Scientist: The target is a bacterial type II toxin-antitoxin system mRNA interferase toxin of the RelE/StbE family, possibly one domain of it: MKLKINPQVYDDLVDIKASIAEDSPEQAVKVVAKILSDMERLVDFPESGNKLSNKIRFEVKYRYIITYSYASVYYVEDDSVIVTTVLHLARDFSAIKFED

The starting nanobody, numbered sequentially along its chain, is: QVQLVESGGGLVQAGGSLRLSCAASGRTSSIVRMGWFRQAPGKEREFVAAIRWRSGSTYYADSVKGRFTISRDNAKNTVYLQMNSLKPEDTAVYYCAASNLPGGFLTSEEEYAYWGQGTQVTVSS

This is the structural model for those sequences.
């Protein structure tokens, strides 16, 4: 099983780090490191994330894992775990329109 | 609260150029991303372009790649859309939008909490 990280995820992490660093640069580093570490574990446990379809009116292929106040959104395709975005949990998942 | 004001719309002949501006005011330190959407008469609003405030990474709809360029001036809290090689199909009201939450699907209008009033762009043949 391979981990593939969509390039936009790195920009998401920069934004997350900057947001936390306004209050605590040390916590920003810890949160980003933990997010990345939790993504790495998906290679061994690709179906461990919650189904996003359990959170919205209807079905998508996505799963997510929670790290602090953030969700790493991913799906499994062939022999790969593909991480699509990391987003803040303050938003309403039922309002999000996902793209393939 | 963040307020967005677009400017620079107008009438232009096909093949011409326009530059749109969107000035942000209010709690602008919370902005993580800004973008442009457009709505032609009788159509749904569609994504045009987005830029990340900190990294400067840019994203474009396929229909505008190579013709439009989004840019930012963080000191002025302003984003720009340079529109070149304009076509009649580009005629629309162009809306500036901003997001204050990291991540998400950048082409989805639901990811943007703040919206401008829109500026009309009309491309004549």
């Amino acid at each position: 099983m391979k981990l593939k990280i969509n390039p936009q995820v790195y920009d998401d992490l920069v934004d997350i780090k900057a947001s936390i660093a306004e209050d605590s640069p040390e916590q920003a580093v810890k949160v980003v490191a933990k997010i990345l570490s939790d993504m790495e574990r998906l290679v061994d446990f690709p179906e461990s994330g919650n189904k996003l379809s359990n959170k919205i009116r209807f079905e998508v292929k996505y799963r997510y894992i929670i790290t602090y106040s953030y969700a790493s959104v991913y799906y499994v395709e062939d022999d790969s775990v593909i991480v699509t975005t990391v987003l803040h949990l303050a938003r309403d998942f039922s309002a999000i329109k996902f793209e393939d | 609260q963040v307020q967005l004001v677009e400017s620079g719309g107008g009438l232009v002949q096909a093949g011409g150029s326009l530059r749109l501006s969107c000035a942000a005011s209010g709690r602008t330190s919370s902005i993580v991303r800004m973008g442009w959407f457009r709505q032609a008469p009788g159509k749904e609003r569609e994504f045009v372009a987005a830029i990340r405030w900190r990294s400067g990474s840019t994203y474009y709809a396929d229909s505008v790649k190579g013709r439009f360029t989004i840019s930012r001036d963080n000191a002025k809290n302003t984003v720009y859309l340079q529109m070149n090689s304009l076509k009649p199909e580009d005629t629309a009201v162009y809306y500036c939008a901003a997001s204050n939450l990291p991540g998400g699907f950048l082409t989805s209008e639901e990811e943007y909490a703040y919206w401008g009033q829109g500026t009309q762009v009309t491309v004549s043949s």

Colleague: All structures here are computed, and the binding outcomes are predictions drawn from them, not measurements.

Scientist: The first trial changes the binder's Arg54 to Lys in CDR2 and Leu101 to Phe in CDR3. What happens?

Colleague: The predicted effect is strongly negative. Arg54 lay against target Ala18, while Leu101 touched target Ala90 and Arg91, hydrogen bonding to the latter through its backbone. The variant has no reliable docked position, and either substitution could be responsible.

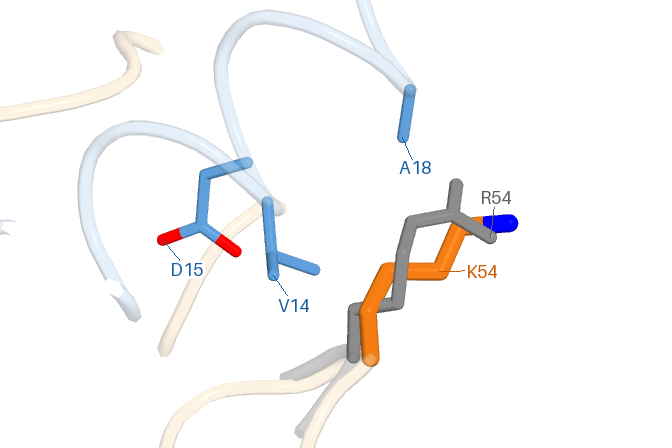
Arg54 to Lys near target Asp15 and Ala18, with the old side chain gray, the new one orange and target residues blue. Each close-up shows one of several predicted models, with close polar atoms joined by dashes; a bond that most other predictions lack is treated as absent in the text.

Scientist: What about Gly104 to Asn with Glu111 to Asp, both in CDR3?

Colleague: That is a far poorer predicted binder, with no dependable pose. Gly104's backbone hydrogen bonded to target Gln8 and Thr85, and Glu111 formed a salt bridge with target Arg91. Asparagine may crowd the first site, or the shorter aspartate may fall short at the second.

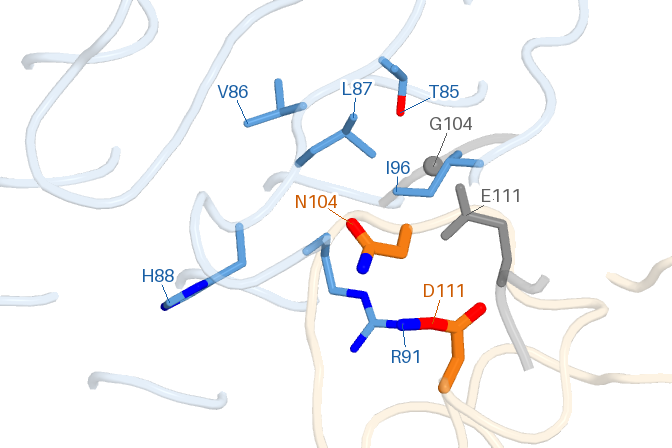
Gly104 to Asn and Glu111 to Asp, with target Thr85, Leu87 and Arg91.

Scientist: And Ser57 to Gly in CDR2, plus Pro102 to Phe in CDR3?

Colleague: It is predicted to bind more weakly. Glycine lacks the hydroxyl that bonded to target Asp11. Phe102 keeps proline's contacts with target Asp15 and Ile16 and reaches Ser19, but the backbone hydrogen bond to target His88 disappears. Either loss could matter.

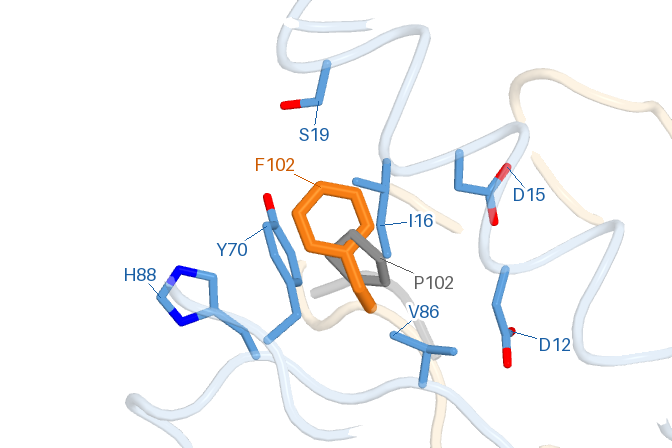
Pro102 to Phe among target Asp15, Ile16, Ser19 and His88.

Scientist: How does Gly103 to Phe with Leu106 to Gly fare in CDR3?

Colleague: Much worse binding is predicted, and the complex is left uncertain. Gly103's backbone bonded to target Arg91, and Leu106 rested against target Gln8. The pair adds bulk where the backbone approaches the target and strips a contacting side chain nearby.

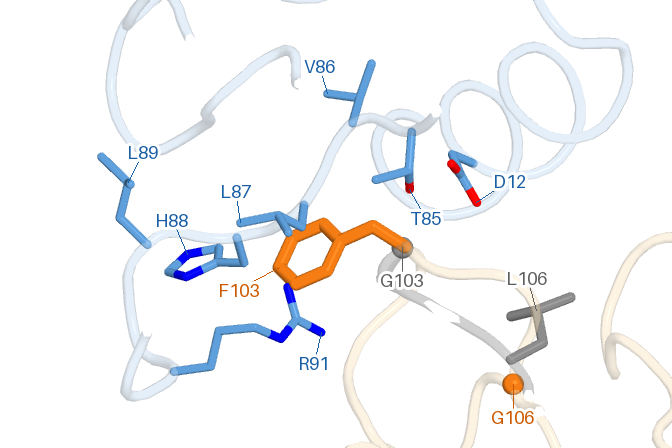
Gly103 to Phe and Leu106 to Gly, laid onto the earlier pose, with target Asp12, Val86 and Arg91.

Scientist: Suppose the only substitution is Leu106 to Trp.

Colleague: Expect a weaker binder. Despite its size, tryptophan only grazes target Gln8, and binder Tyr59 loses its hydrogen bond to target Asp11. The broad, rigid ring probably fits less well than leucine.

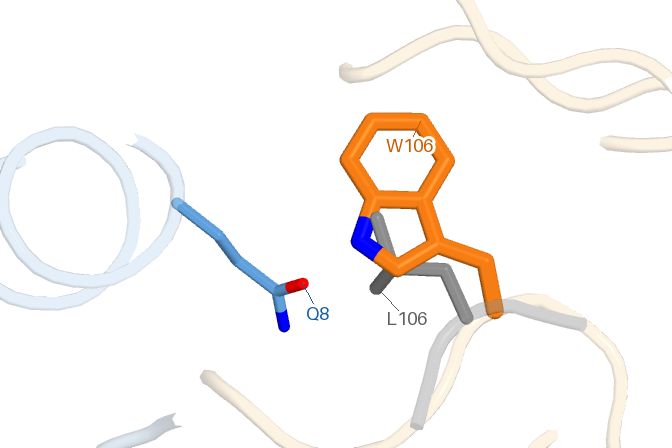
Leu106 to Trp beside target Gln8.

Scientist: What comes of Ser55 to Tyr in CDR2 with Gly104 to Arg?

Colleague: The predicted effect is large and negative. Ser55 only brushed target Asp11, whereas Gly104 bonded to target Gln8 and Thr85. With both enlarged, no convincing pose emerges.

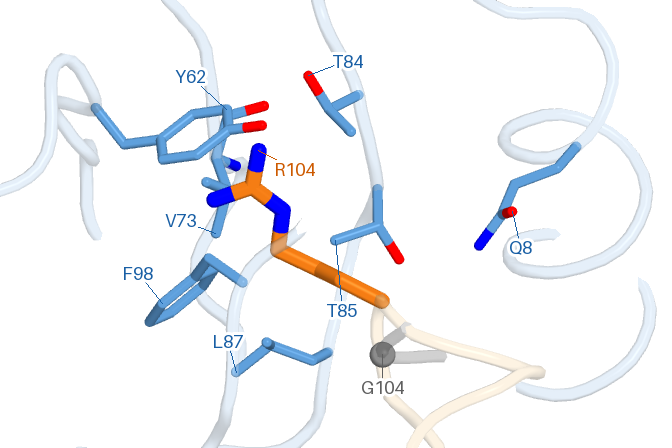
Gly104 to Arg, laid onto the earlier pose, with target Gln8, Thr84 and Thr85.

Scientist: And Gly104 to Arg alone?

Colleague: It too is predicted to bind far more weakly, again without a trustworthy pose. This substitution suffices by itself, so the previous trial says little about Tyr55. Glycine's small size or backbone freedom probably lets the loop reach target Gln8 and Thr85.

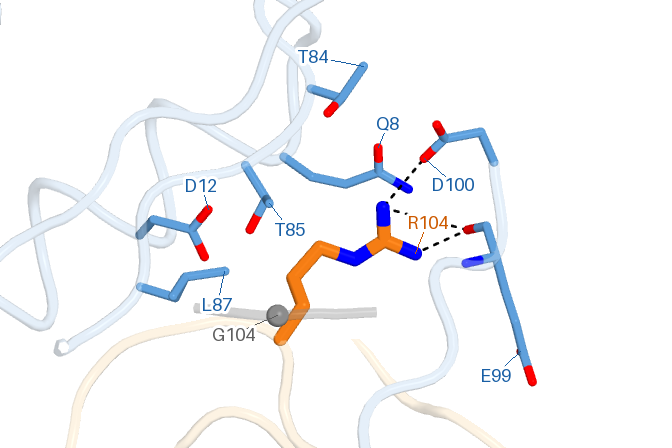
Gly104 to Arg near target Gln8, Thr85 and Leu87.

Scientist: Take Arg54 to Tyr, with Ser108 to Gln in CDR3.

Colleague: This is predicted to bind more tightly, and replaces the starting design as the incumbent. Tyrosine keeps the contact with target Ala18, offering a flat ring to that small helical side chain. Ser108 hardly reached target Lys97, but the longer glutamine lies against it and hydrogen bonds to its backbone. Either could supply the gain.

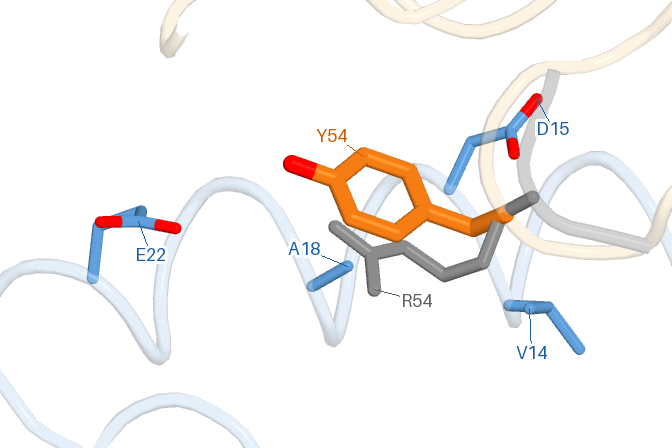
Arg54 to Tyr beside target Val14, Asp15 and Ala18.

Scientist: From there, what about Tyr54 to Asn and Ser55 to Ile?

Colleague: The pair makes a poorer predicted binder. Asparagine only skims target Asp15 and Ala18. In the incumbent, Ser55 hydrogen bonds to target Asp11; isoleucine still touches target Asp11 and Val14 but has no hydroxyl to offer. Both changes plausibly loosen the hold on the helix.

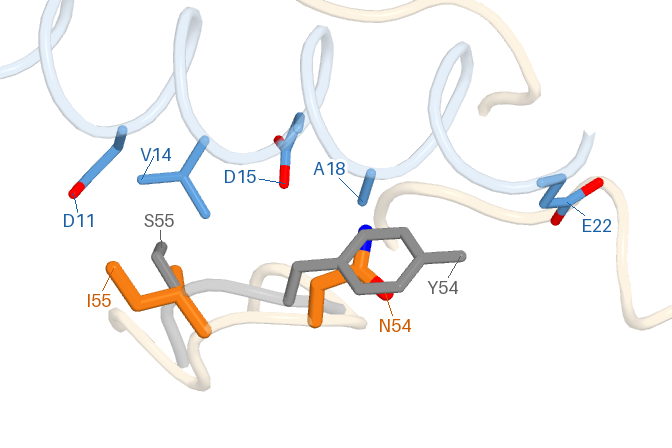
Tyr54 to Asn and Ser55 to Ile, with target Asp11, Val14 and Ala18.

Scientist: How about Glu111 to Tyr?

Colleague: It is expected to be a much weaker binder. Tyrosine keeps the contacts with target Arg91 and Ile96 but forfeits the salt bridge to Arg91. That suggests the negative charge matters more than filling the space.

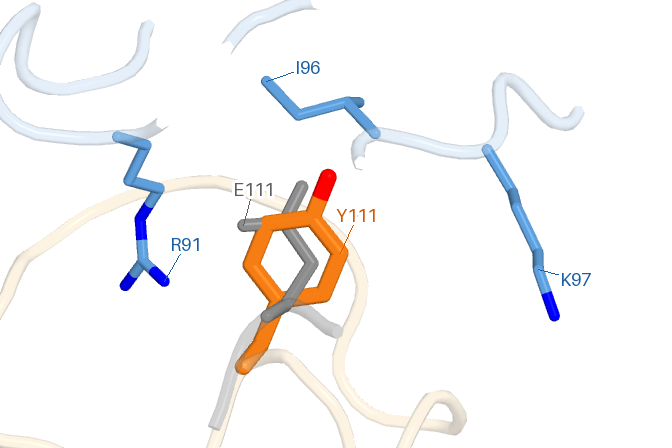
Glu111 to Tyr near target Arg91, Ile96 and Lys97.

Scientist: What does Gly103 to Ser do?

Colleague: Predicted binding gets far worse. Serine hydrogen bonds to target Arg91, as glycine's backbone did, yet binder Arg52 loses contacts with target Asp11 and Asp12, and binder Leu101 leaves target Ala90. Even a small side chain may disturb how this loop sits.

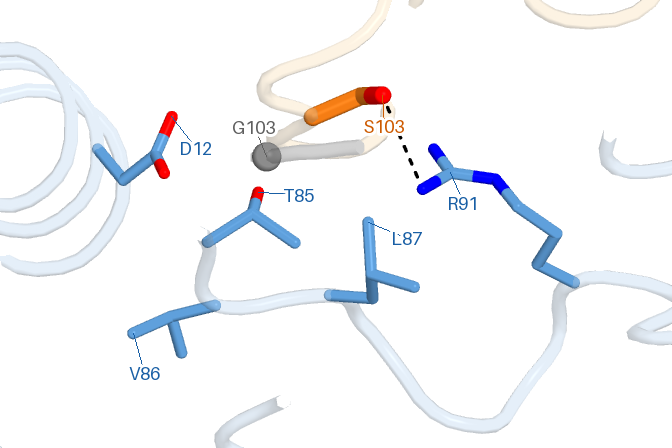
Gly103 to Ser among target Asp12, Val86 and Arg91.

Scientist: And Gly103 to Pro together with Gly104 to His?

Colleague: The predicted effect is heavily negative, with no credible docking. The glycines made backbone bonds to target Arg91, Gln8 and Thr85. Proline restricts the backbone and removes its amide hydrogen, while histidine adds bulk, so either might disrupt that arrangement.

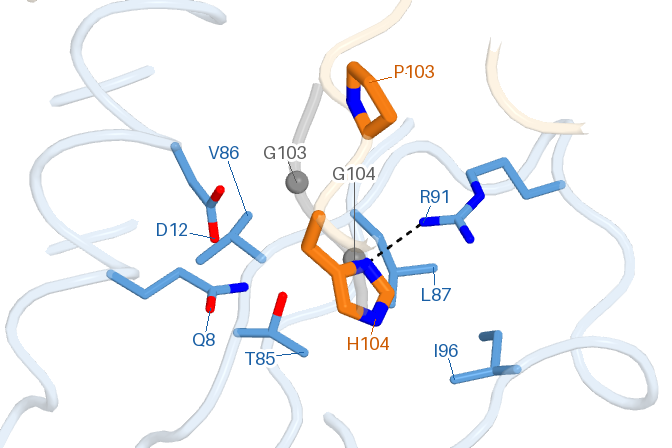
Gly103 to Pro and Gly104 to His, with target Gln8, Thr85 and Arg91.

Scientist: What of Val32 to Arg in CDR1, with Tyr54 to Lys?

Colleague: That variant is predicted to bind much more weakly, and its placement is unresolved. Val32 touched target Asp15, and Tyr54 covered target Ala18. Positive charges might seem suited to this acidic helix, but these long side chains may not fit. Lys54 has appeared only alongside other substitutions, so its role stays unclear.

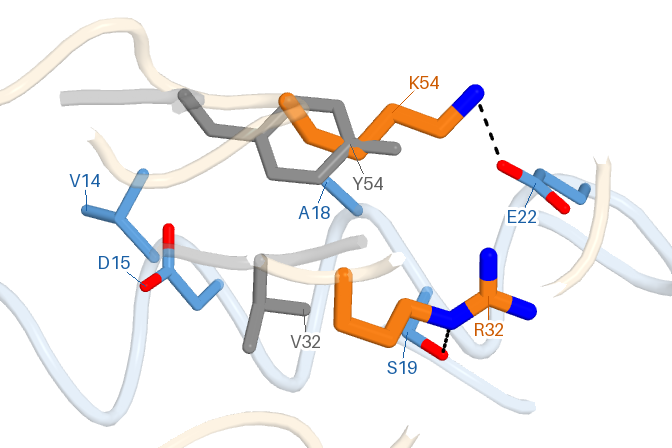
Val32 to Arg and Tyr54 to Lys, with target Asp15, Ala18 and Glu22.

Scientist: Consider Arg52 to Pro in CDR2 and Phe105 to Tyr in CDR3.

Colleague: Together they give a better predicted binder, the new incumbent. Proline gives up salt bridges to target Asp11, Asp12 and Asp15, simply resting against Asp11. Tyr105 keeps phenylalanine's contacts with target Thr85, Ile96 and Phe98, adds Lys97 and Glu99, and hydrogen bonds to target Thr84. Its hydroxyl may suit this partly polar site, though the substitutions can't be credited separately.

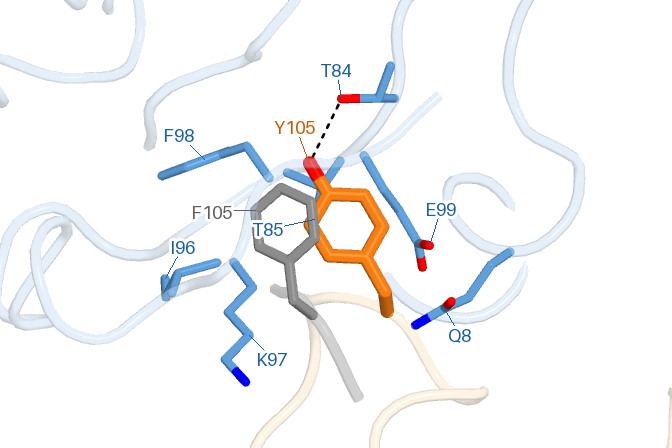
Phe105 to Tyr among target Thr84, Thr85, Ile96 and Phe98.

Scientist: Then Tyr59 to Trp in CDR2, with Thr107 to Tyr in CDR3?

Colleague: Predicted binding is essentially unchanged, so the incumbent stays. Trp59 trades hydrogen bonds to the backbone of target Pro7 and Gln8 for close contact with them, while still bonding to target Asp11. Tyr107 bonds to target Glu99, as threonine did. Preserving those bonds to the acids may explain the tie.

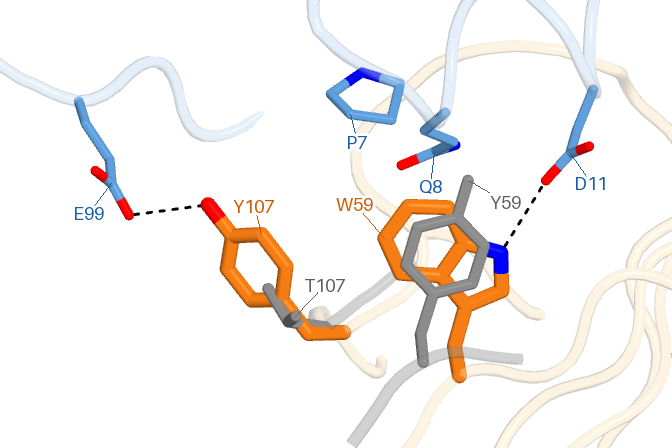
Tyr59 to Trp and Thr107 to Tyr, with target Pro7, Gln8, Asp11 and Glu99.

Scientist: What if Pro52 goes back to Arg, and Glu111 to Ala?

Colleague: The predicted effect is negative. Arginine regains its salt bridges to the target's aspartates, but binder Ser55 loses its bond to target Asp11, and alanine cannot pair with target Arg91. The restored bridges apparently don't offset the losses, which fits a need for Glu111 without isolating it.

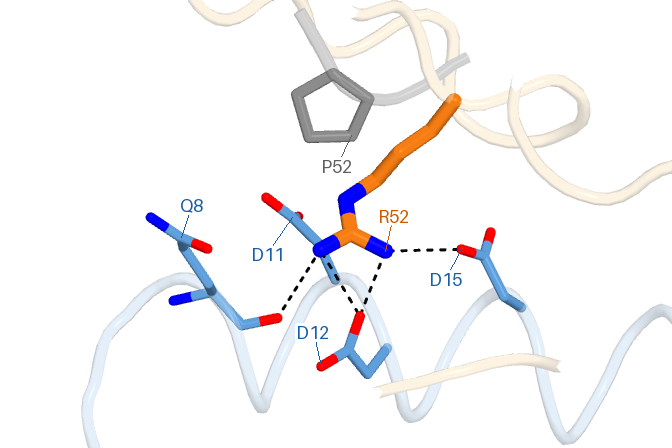
Pro52 to Arg near target Gln8, Asp11, Asp12 and Asp15.

Scientist: How does Leu101 to Arg fare?

Colleague: It is expected to be a stronger binder, and becomes the incumbent. Leu101 no longer had a consistent target contact, whereas arginine lies against target Arg91. Arginines can stack, but their like charges are close, and binder Pro102 loses its backbone bond to that residue. The contacts don't clearly explain the gain.

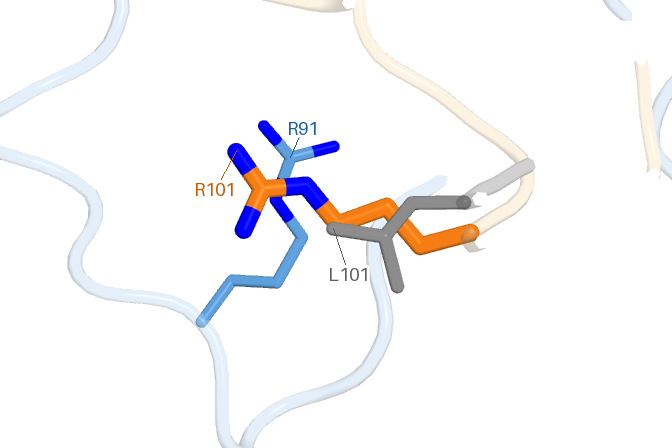
Leu101 to Arg beside target Arg91.

Scientist: And Gly103 to Thr with Gly104 to Trp?

Colleague: Far weaker binding is predicted, with no settled pose. In the incumbent, Gly103's backbone bonds to target Asp12, and Gly104's to target Gln8 and Thr85. A branched side chain and a large ring probably prevent that close approach.

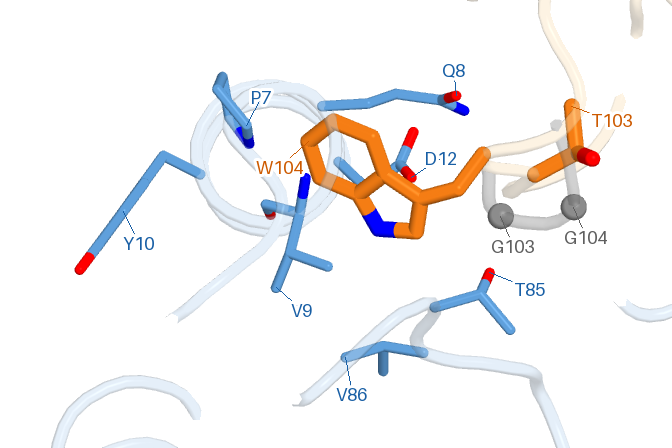
Gly103 to Thr and Gly104 to Trp, laid onto the earlier pose, with target Gln8, Asp12 and Thr85.

Scientist: Which design is best overall?

Colleague: The one carrying Arg52 to Pro, Arg54 to Tyr, Leu101 to Arg, Phe105 to Tyr and Ser108 to Gln. It is predicted to bind far better than the start, with a confidently modelled interface.

Its sequence is: QVQLVESGGGLVQAGGSLRLSCAASGRTSSIVRMGWFRQAPGKEREFVAAIPWYSGSTYYADSVKGRFTISRDNAKNTVYLQMNSLKPEDTAVYYCAASNRPGGYLTQEEEYAYWGQGTQVTVSS

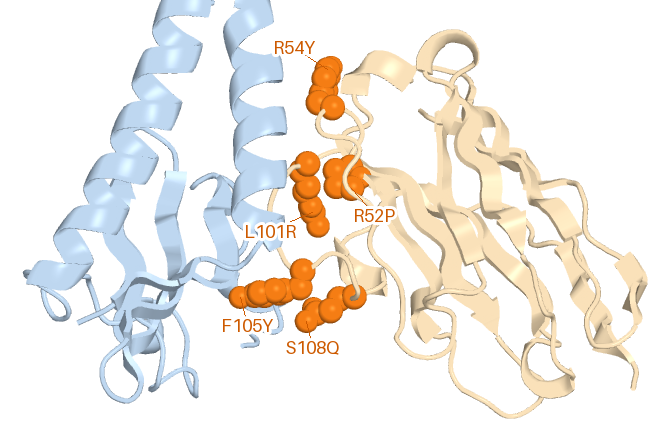
The whole final complex, with the target pale blue, the binder pale orange and side chains that differ from the start as orange spheres.

Scientist: So what does this target want from a binder?

Colleague: The predictions favor glycines at binder positions 103 and 104, bringing the CDR3 backbone against target Gln8, Asp12 and Thr85. They also favor an acid at 111 to pair with target Arg91. The best design sets Tyr105 between the target's Thr84 and Thr85 strand and its Ile96 to Glu99 loop, with Gln108 and Glu110 engaging target Lys97. Arginine is preferred to leucine at 101, for uncertain reasons.

Along the target's helix, the favored design offers hydrogen bond donors at binder positions 55, 57 and 59 to Asp11, Tyr54 to Ala18, Pro102 to Ile16 and Leu106 to Gln8. Binder Arg33 pairs with target Asp12, while salt bridges from position 52 appear dispensable.

The predictions argue against replacing either glycine, removing the charge at 111 or putting tryptophan at 106. Less certainly, since those substitutions came in pairs, they discourage lysine at 54 and losing the hydroxyls at 55 and 57.